Scientist: The target is a response regulator of the LytR/AlgR family, possibly just one domain of it: MTYQQNFTFIKTDKKLIKLNFDDILFVKGLGNYVEIFVKNNKKYVYYKTLKDLIDKLPDEFMRVHNSNIVNLKNVEYIEDNHLIIGEHKITIAKSYKDCLLSSIDKLLL

The starting nanobody, numbered sequentially along its chain, is: DVQLVESGGGLVQPGGSLRLSCAASGFTFSTYDMGWFRQAPGKEREFIGGIEWDGGTTYYAVSVKGRFTISRDNSKNTLYLQMNSLRPEDTAVYYCAAFRVGRGIVPVEDFYWGQGTLVTVSS

Folding the sequences together gives this model.
């Protein structure tokens, strides 16, 4: 029996929508809620802060800015203090850089 | 029965200002958070800022912070966007949206949406 899940369900008025964590690109903070960016131009809003949400996400999700959590699985490259995920360019804030680089160092060949 | 109607769009020169309004009907406006989104030609719809149901907290995308101001008047069921120091890259169709906080995860497609108002920033 596994206690770690790779997906969640989102309940709407008429249906349950399956959301695979691997399909999440990044999460952007919007005051008391977050905007979840997903593959195929899908977006969701959730009443959570980034601080509270990060504990519910798998380990490959990293906070890189006061306003952003990224899914490292979907990062294409990192350049000039930015993470590139498709058409999105996510700034790495100074206070998060050391933790991010430490996590990436464990993944270096 | 739910309607959001944007107005105030138009043509403006770079550096100019516009004020957009969003008139709401068919729901209890004062219990919904409100947001402004925009969509430039060929681009994804972008969240640019929002305001909580009681007007107590506003928040803005980095691209517009310091230039745009969101406010609401719950007695008139109206949301506002004051846009200052406009740039050509602000050219887009601007949409207002309404959503309920505290209902868990909500697909953006399930928000109440307006039909949009075009803002063109060009010399």
């Amino acid at each position: 029996m596994t206690y770690q899940q790779n997906f969640t369900f989102i309940k709407t008025d008429k249906k349950l929508i399956k959301l695979n964590f691997d399909d999440i690109l990044f999460v952007k903070g919007l005051g008391n809620y977050v905007e979840i960016f997903v593959k195929n131009n899908k977006k969701y809003v959730y009443y959570k802060t980034l601080k509270d949400l990060i504990d519910k996400l798998p380990d490959e999700f990293m906070r890189v800015h006061n306003s952003n959590i990224v899914n490292l699985k979907n990062v294409e490259y990192i350049e000039d203090n930015h993470l590139i995920i498709g058409e999105h360019k996510i700034t790495i804030a100074k206070s998060y850089k050391d933790c991010l680089l430490s996590s990436i160092d464990k993944l270096l060949l | 029965d739910v309607q959001l109607v944007e107005s105030g769009g138009g043509l403006v020169q770079p550096g100019g200002s516009l004020r957009l309004s969003c008139a709401a009907s068919g729901f209890t406006f004062s219990t919904y958070d409100m947001g402004w989104f925009r969509q430039a030609p060929g681009k994804e719809r972008e969240f640019i800022g929002g305001i909580e149901w009681d007007g107590g907290t506003t928040y803005y995308a980095v691209s517009v912070k310091g230039r745009f101001t969101i406010s609401r008047d719950n007695s008139k069921n109206t949301l506002y966007l004051q846009m200052n120091s406009l740039r050509p890259e602000d050219t887009a169709v601007y949409y207002c949206a309404a959503f309920r906080v505290g209902r868990g995860i909500v697909p953006v497609e399930d928000f109440y949406w307006g039909q949009g108002t075009l803002v063109t920033v060009s010399s």

Colleague: All structures and outcomes here come from computation, not experiment.

Scientist: Take glycine 104 to leucine in the binder's CDR3, where the glycine grazes target Val45, Tyr46 and Tyr47. Is the predicted binding stronger or weaker?

Colleague: Much weaker, with no reliable placement on the target. The loop may need glycine's small size or backbone freedom here.

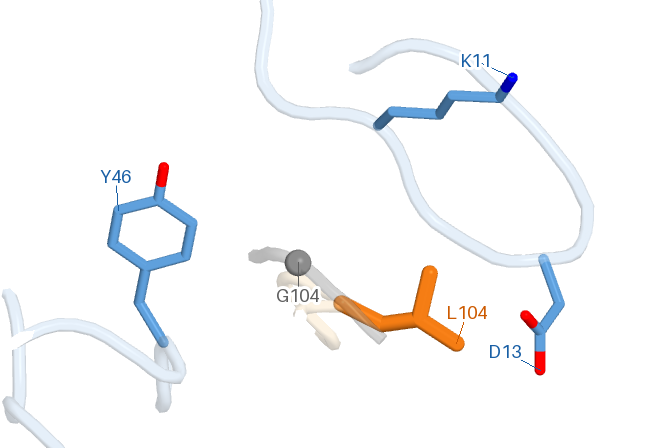
Glycine 104 to leucine, with the old residue in gray, the new one in orange, and target Lys11, Asp13 and Tyr46 in blue. The close-ups each come from a single predicted structure, whose polar contacts are dashed; the text follows the consensus of the predictions, so the two can differ.

Scientist: CDR3's Phe111 rests against target Val45. Is phenylalanine 111 to proline expected to enhance or reduce affinity?

Colleague: It is expected to reduce it sharply, and no convincing complex emerges. Proline removes the aromatic ring covering that valine and may also distort the loop's base.

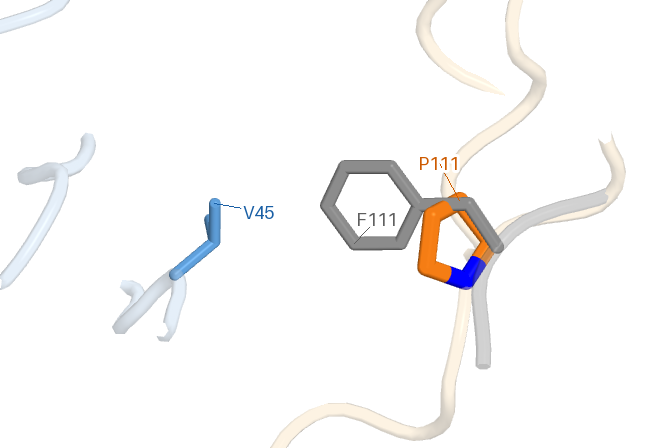
Phenylalanine 111 to proline, overlaid on the parent's pose beside target Val45.

Scientist: How does a CDR3 design with phenylalanine 99 to leucine, glycine 102 to threonine and valine 108 to glutamate compare? Phe99 touches target Tyr33, Gly102 has no stable contact, and Val108 meets target Lys43 through packing and backbone hydrogen bonding.

Colleague: It probably falls far below the parent, and its position is uncertain. Lost hydrophobic packing could be responsible, but the mutations' effects can't be separated.

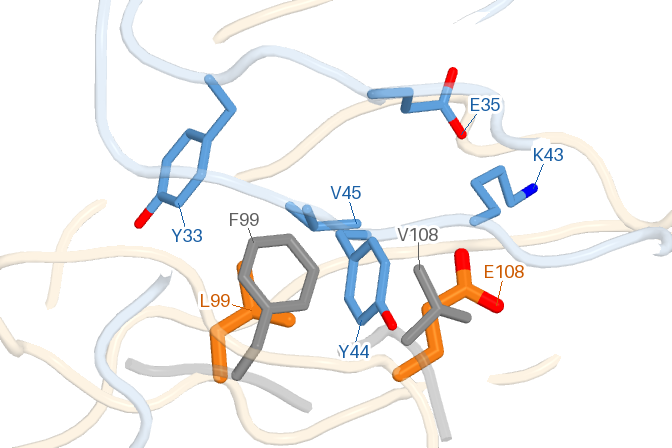
Valine 108 to glutamate and phenylalanine 99 to leucine, near target Tyr33, Lys43 and Val45.

Scientist: Is glycine 102 to proline, at that noncontacting CDR3 position, predicted to bind more strongly or more weakly?

Colleague: Neither, it's about on par, so the parent stays. Proline finds no steady partner either, though binder Tyr59 gains packing and a hydrogen bond with target Asn32. The loop apparently tolerates stiffening here.

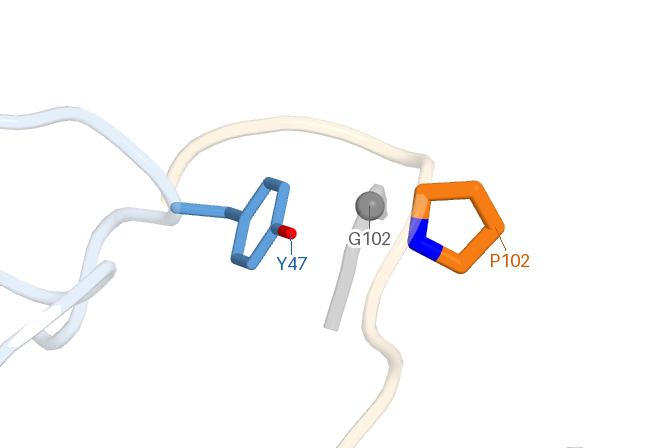
Glycine 102 to proline, with target Tyr47.

Scientist: Asp110 in CDR3 also lacks a lasting target contact. What should aspartate 110 to asparagine do to affinity?

Colleague: A large drop is expected, with no dependable binding mode. Target contacts don't explain it, though the charge might help organize the loop.

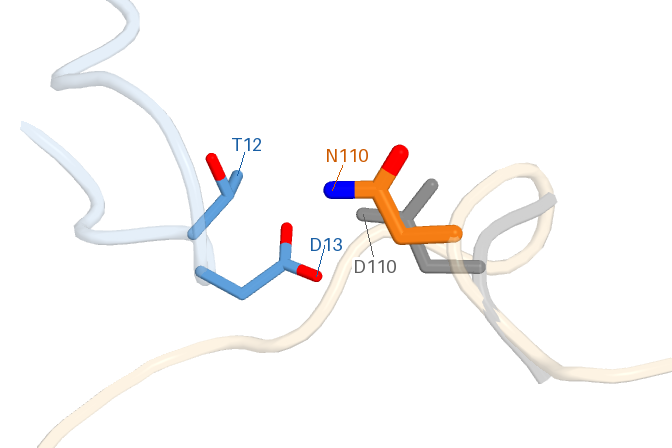
Aspartate 110 to asparagine, with target Thr12 and Asp13.

Scientist: CDR3's Ile105 sits against target Ile10, Tyr44 and Tyr46. How does isoleucine 105 to proline fare?

Colleague: It probably outperforms the parent by a wide margin, and becomes the new parent. Proline touches the same hydrophobic patch, so the gain may come from its ring holding the backbone in a shape suited to binding.

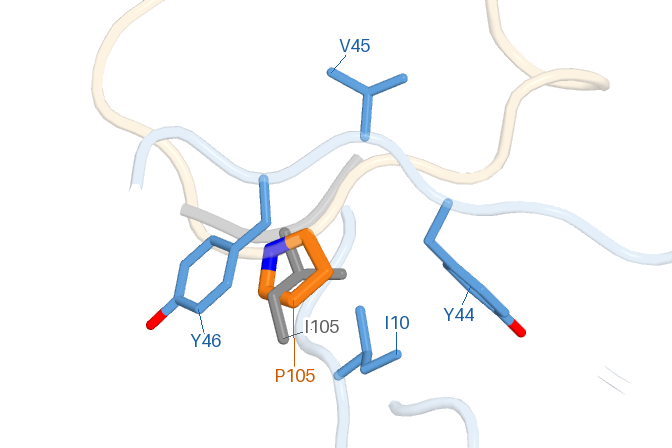
Isoleucine 105 to proline, among target Ile10, Tyr44, Val45 and Tyr46.

Scientist: With Pro105 in place, is tyrosine 59 to isoleucine modelled as stronger or weaker? This CDR2 tyrosine lies across target Leu30, Gly31 and Tyr33.

Colleague: Weaker. Isoleucine still reaches target Leu30 and Tyr33 but loses Gly31. A broad ring probably covers that surface better than a short, branched chain.

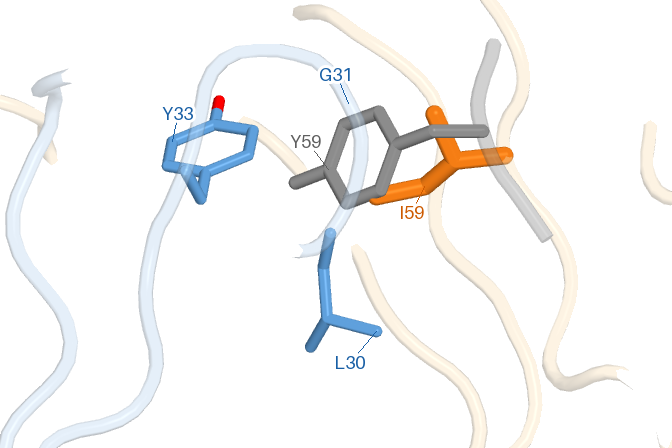
Tyrosine 59 to isoleucine, beside target Leu30, Gly31 and Tyr33.

Scientist: Back at the CDR3 contact with target Val45, would phenylalanine 111 to methionine raise or lower affinity?

Colleague: It is expected to lower it. Methionine keeps that contact, and binder Arg100 gains a salt bridge to target Asp13. However, binder Arg45 loses its backbone hydrogen bond to target Lys43, and binder Tyr59 leaves target Leu30. A flexible chain may seat the nanobody differently than the rigid ring does.

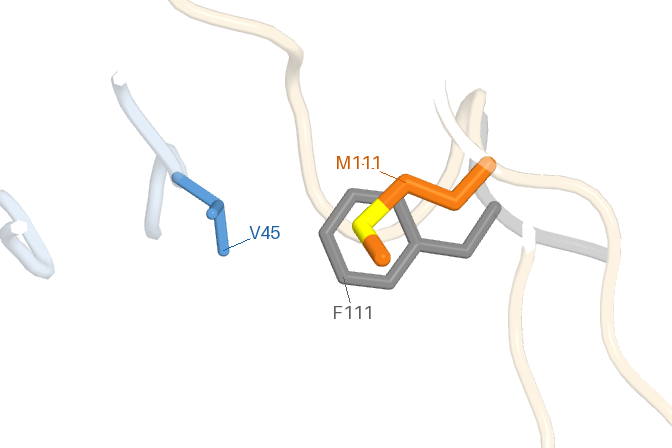
Phenylalanine 111 to methionine, beside target Val45.

Scientist: CDR3's Val106 hydrogen-bonds to target Val45, backbone to backbone. How does valine 106 to asparagine compare with the parent?

Colleague: It probably does far worse, and no clear docking is found. Side chains influence backbone shape, and asparagine may be less suited than valine to the extended form that pairs with a target strand.

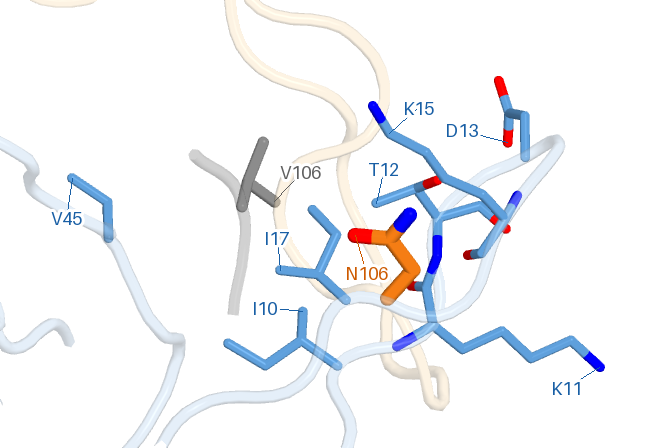
Valine 106 to asparagine, overlaid on the parent's pose near target Ile10, Thr12 and Val45.

Scientist: Consider proline 105 to tyrosine, proline 107 to methionine and phenylalanine 111 to leucine, all in CDR3. On the target, Pro105 touches Ile10, Tyr44 and Tyr46, Pro107 touches Thr12 and Tyr44, and Phe111 touches Val45. Stronger or weaker?

Colleague: Predicted to be much weaker, without a trustworthy complex. Removing both prolines may loosen the loop, but no single mutation can be blamed.

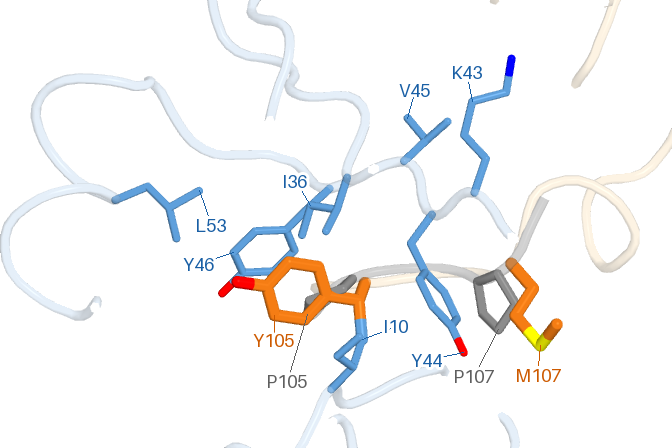
Proline 105 to tyrosine and proline 107 to methionine, near target Ile10, Tyr44 and Tyr46.

Scientist: Is proline 107 to alanine, at that contact with target Thr12 and Tyr44, expected to enhance or reduce affinity?

Colleague: Expected to reduce it. Alanine retains target Tyr44 but loses Thr12, and binder Glu52 loses its hydrogen bond to target Asn32. Proline's ring likely supplies both packing surface and rigidity.

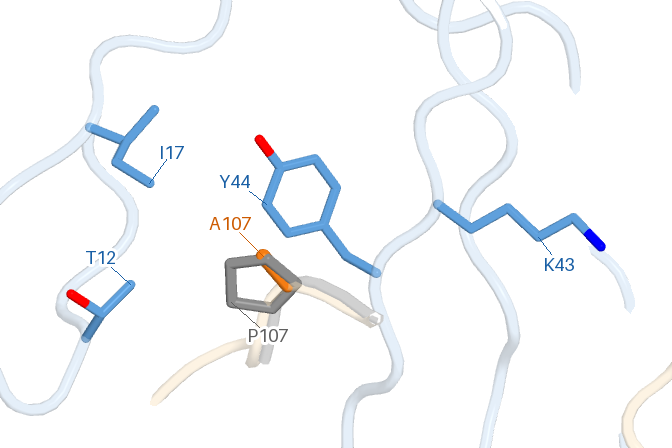
Proline 107 to alanine, with target Thr12, Ile17, Lys43 and Tyr44.

Scientist: How does phenylalanine 99 to arginine fare, where CDR3 leans on target Tyr33?

Colleague: It probably underperforms the parent badly, and its placement is unresolved. A charged, flexible chain seems a poor substitute for ring-against-ring packing here.

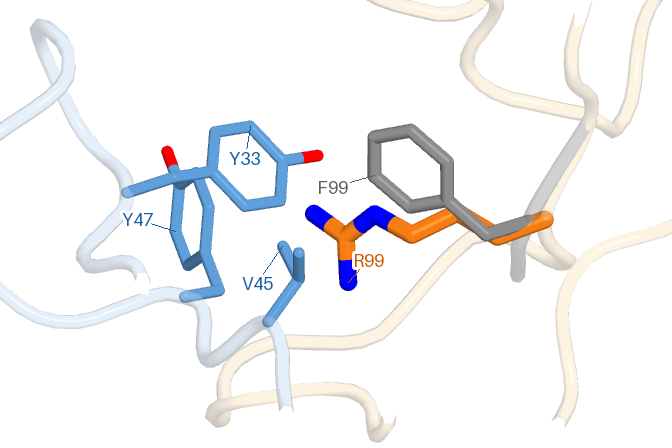
Phenylalanine 99 to arginine, overlaid on the parent's pose with target Tyr33, Val45 and Tyr47.

Scientist: Take aspartate 33 to glutamate in CDR1, threonine 57 to valine in CDR2 and phenylalanine 111 to tyrosine in CDR3. Binder Asp33 packs and hydrogen-bonds with target Tyr33, Thr57 brushes target Asn32, and Phe111 covers target Val45. Is predicted binding stronger or weaker?

Colleague: Weaker. Glu33 switches to target Tyr47, Val57 has no steady partner, and Tyr111 keeps target Val45. Binder Phe37 and Phe47 replace binder Tyr59 against target Tyr33, while binder Arg45 loses its bond to target Lys43. This suggests a shifted interface, though the responsible mutation is unclear.

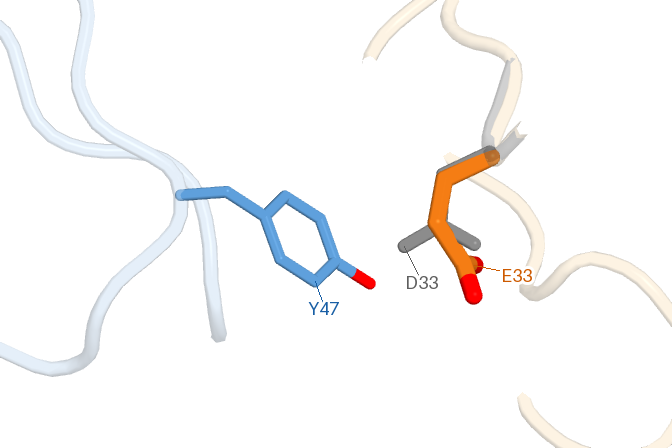
Aspartate 33 to glutamate beside target Tyr47, with the parent overlaid on the new pose.

Scientist: What should glutamate 52 to serine and threonine 57 to aspartate in CDR2, plus valine 106 to isoleucine, do to affinity? Glu52 hydrogen-bonds to target Asn32, Thr57 skims it, and Val106 pairs with the backbone of target Val45.

Colleague: Little change is expected, so the parent stays. Ser52 loses the hydrogen bond, Asp57 grazes target Tyr47, and Ile106 preserves the pairing, plausibly because it is branched like valine. The bond to target Asn32 seems dispensable in this combination.

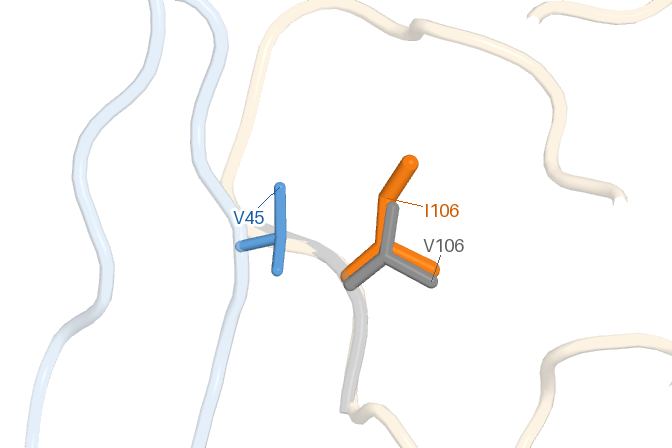
Valine 106 to isoleucine, beside target Val45.

Scientist: How does a design with aspartate 33 to histidine, arginine 103 to glutamine and valine 106 to lysine compare? Asp33 engages target Tyr33, CDR3's Arg103 only just reaches target Tyr46, and Val106 pairs with target Val45.

Colleague: It probably underperforms the parent. All those contacts survive, and His33 adds packing against target Tyr47, so the contacts don't explain the decline.

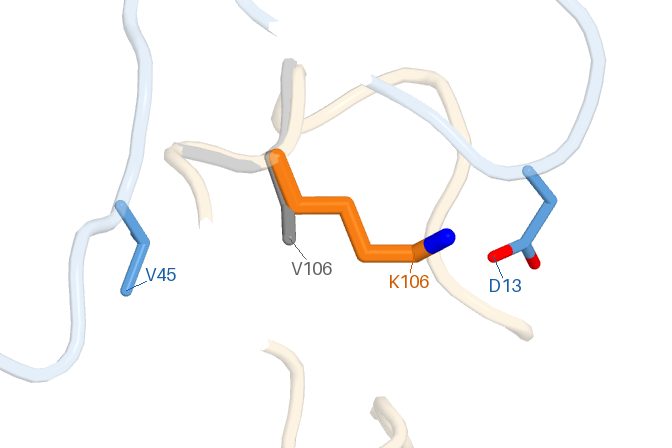
Valine 106 to lysine, with target Asp13 and Val45.

Scientist: And arginine 103 to glutamine alone, at that glancing contact with target Tyr46: stronger or weaker?

Colleague: Neither, it's predicted to be about level, and isn't kept. Glutamine makes the same light contact. That points to His33, Lys106 or the combination as the previous design's problem.

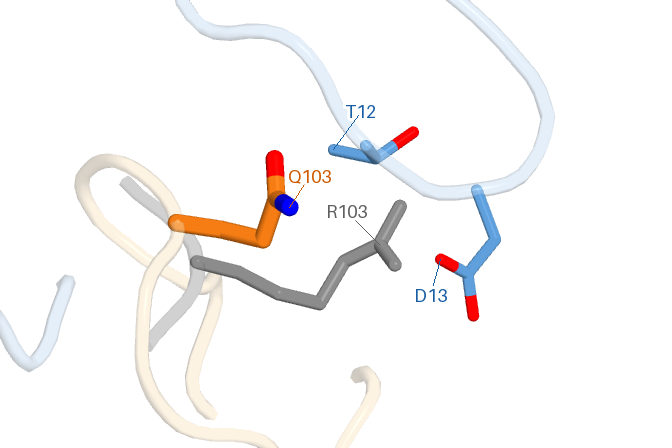
Arginine 103 to glutamine, with target Thr12 and Asp13.

Scientist: Would phenylalanine 99 to asparagine, arginine 103 to lysine and valine 108 to tryptophan together raise or lower affinity? The original CDR3 residues respectively lean on target Tyr33, brush target Tyr46, and pack and pair with target Lys43.

Colleague: They are expected to lower it greatly, leaving no well-defined complex. Losing the ring at 99 is a plausible cause, given the arginine result there, but bulky Trp108 could contribute too.

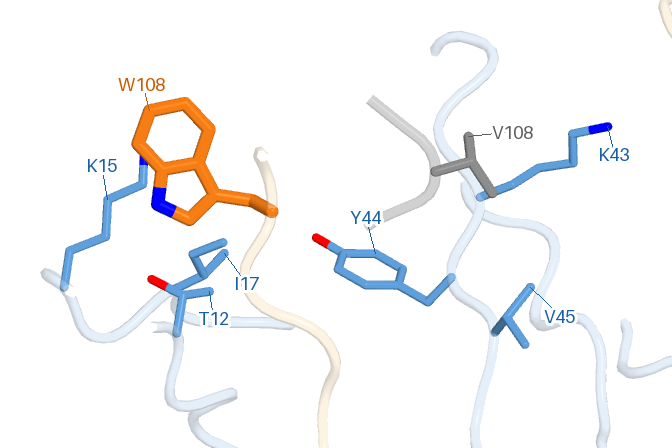
Valine 108 to tryptophan, overlaid on the parent's pose near target Lys43, Tyr44 and Val45.

Scientist: How do glutamate 52 to arginine and tryptophan 53 to aspartate in CDR2 fare alongside arginine 103 to tyrosine? Glu52 bonds to target Asn32, Trp53 has no persistent contact, and Arg103 grazes target Tyr46.

Colleague: This design probably outperforms the parent, and all three mutations carry forward. Arg52 lies against target Tyr47, Asp53 has no steady partner, and Tyr103 brushes target Lys11. Binder Tyr59 gains a hydrogen bond to target Tyr47, and the binder's framework Phe47 adds packing with target Tyr33 and Val45. Arginine's flat, positive end suits aromatic rings, which may help, but its contribution isn't isolated.

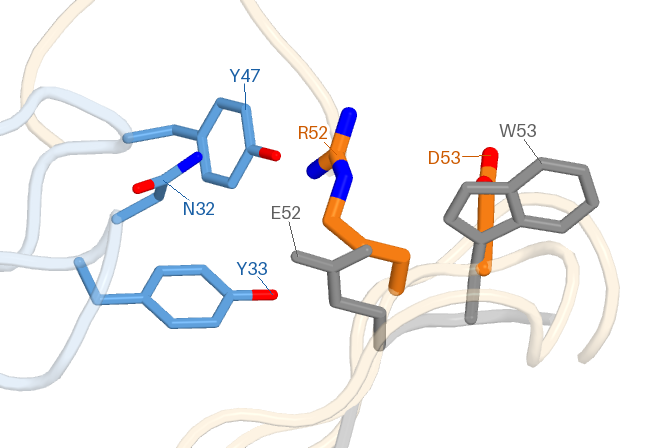
Glutamate 52 to arginine and tryptophan 53 to aspartate, with target Asn32, Tyr33 and Tyr47.

Scientist: On this new parent, is proline 107 to glutamate, where CDR3 meets target Thr12 and Tyr44, predicted to be stronger or weaker?

Colleague: Weaker. Like alanine, glutamate keeps target Tyr44 and loses Thr12, again suggesting that proline's shape matters.

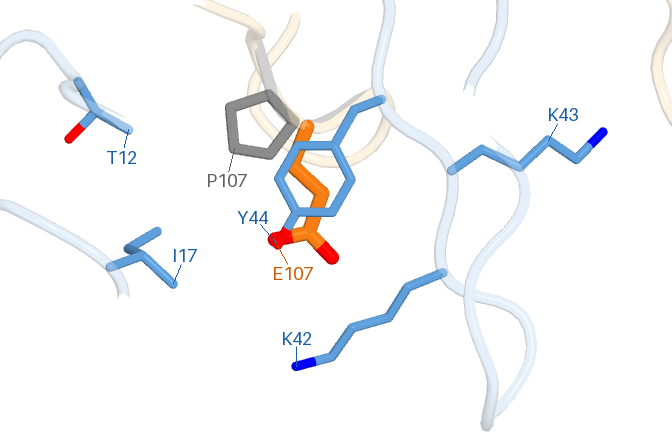
Proline 107 to glutamate, near target Thr12, Lys43 and Tyr44.

Scientist: Which design comes out best overall?

Colleague: The one combining isoleucine 105 to proline, glutamate 52 to arginine, tryptophan 53 to aspartate and arginine 103 to tyrosine. It is predicted to bind far better than the starting nanobody, with a confidently modelled interface. Its sequence is: DVQLVESGGGLVQPGGSLRLSCAASGFTFSTYDMGWFRQAPGKEREFIGGIRDDGGTTYYAVSVKGRFTISRDNSKNTLYLQMNSLRPEDTAVYYCAAFRVGYGPVPVEDFYWGQGTLVTVSS

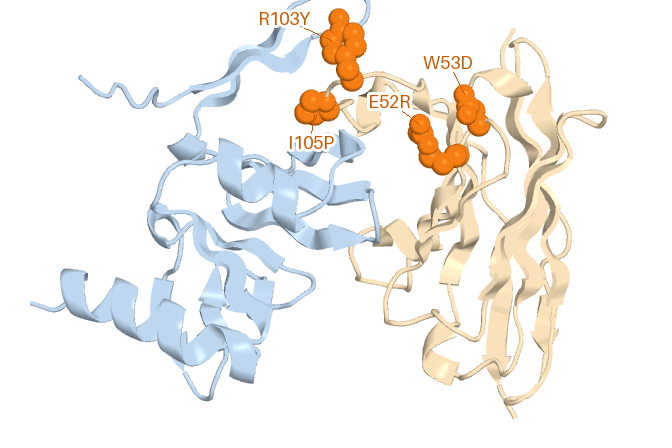
The whole final complex, with the target in pale blue, the binder in pale orange and the mutated side chains as orange spheres.

Scientist: So what does this target want from a binder?

Colleague: The predictions favor a CDR3 that pairs with a target strand, with the backbones of binder Val106 and Val108 bonded to target Val45 and Lys43. Valine suits both positions, and isoleucine appears acceptable at 106. Proline is favored at 105, against target Ile10, Ile36, Tyr44 and Tyr46, and at 107, against target Thr12 and Tyr44.

They also favor aromatic rings at binder Phe47, Tyr59, Phe99 and Phe111, covering the surface around target Leu30, Tyr33 and Val45, with binder Asp33 hydrogen-bonded to target Tyr33. The binder's Arg52, Asp53 and Tyr103 are supported only as a set.

There seems to be some freedom at binder positions 102 and 103. The predictions argue against bulk at 104, asparagine at 106 or 110, replacing Pro107, and giving up the rings at 59, 99 or 111.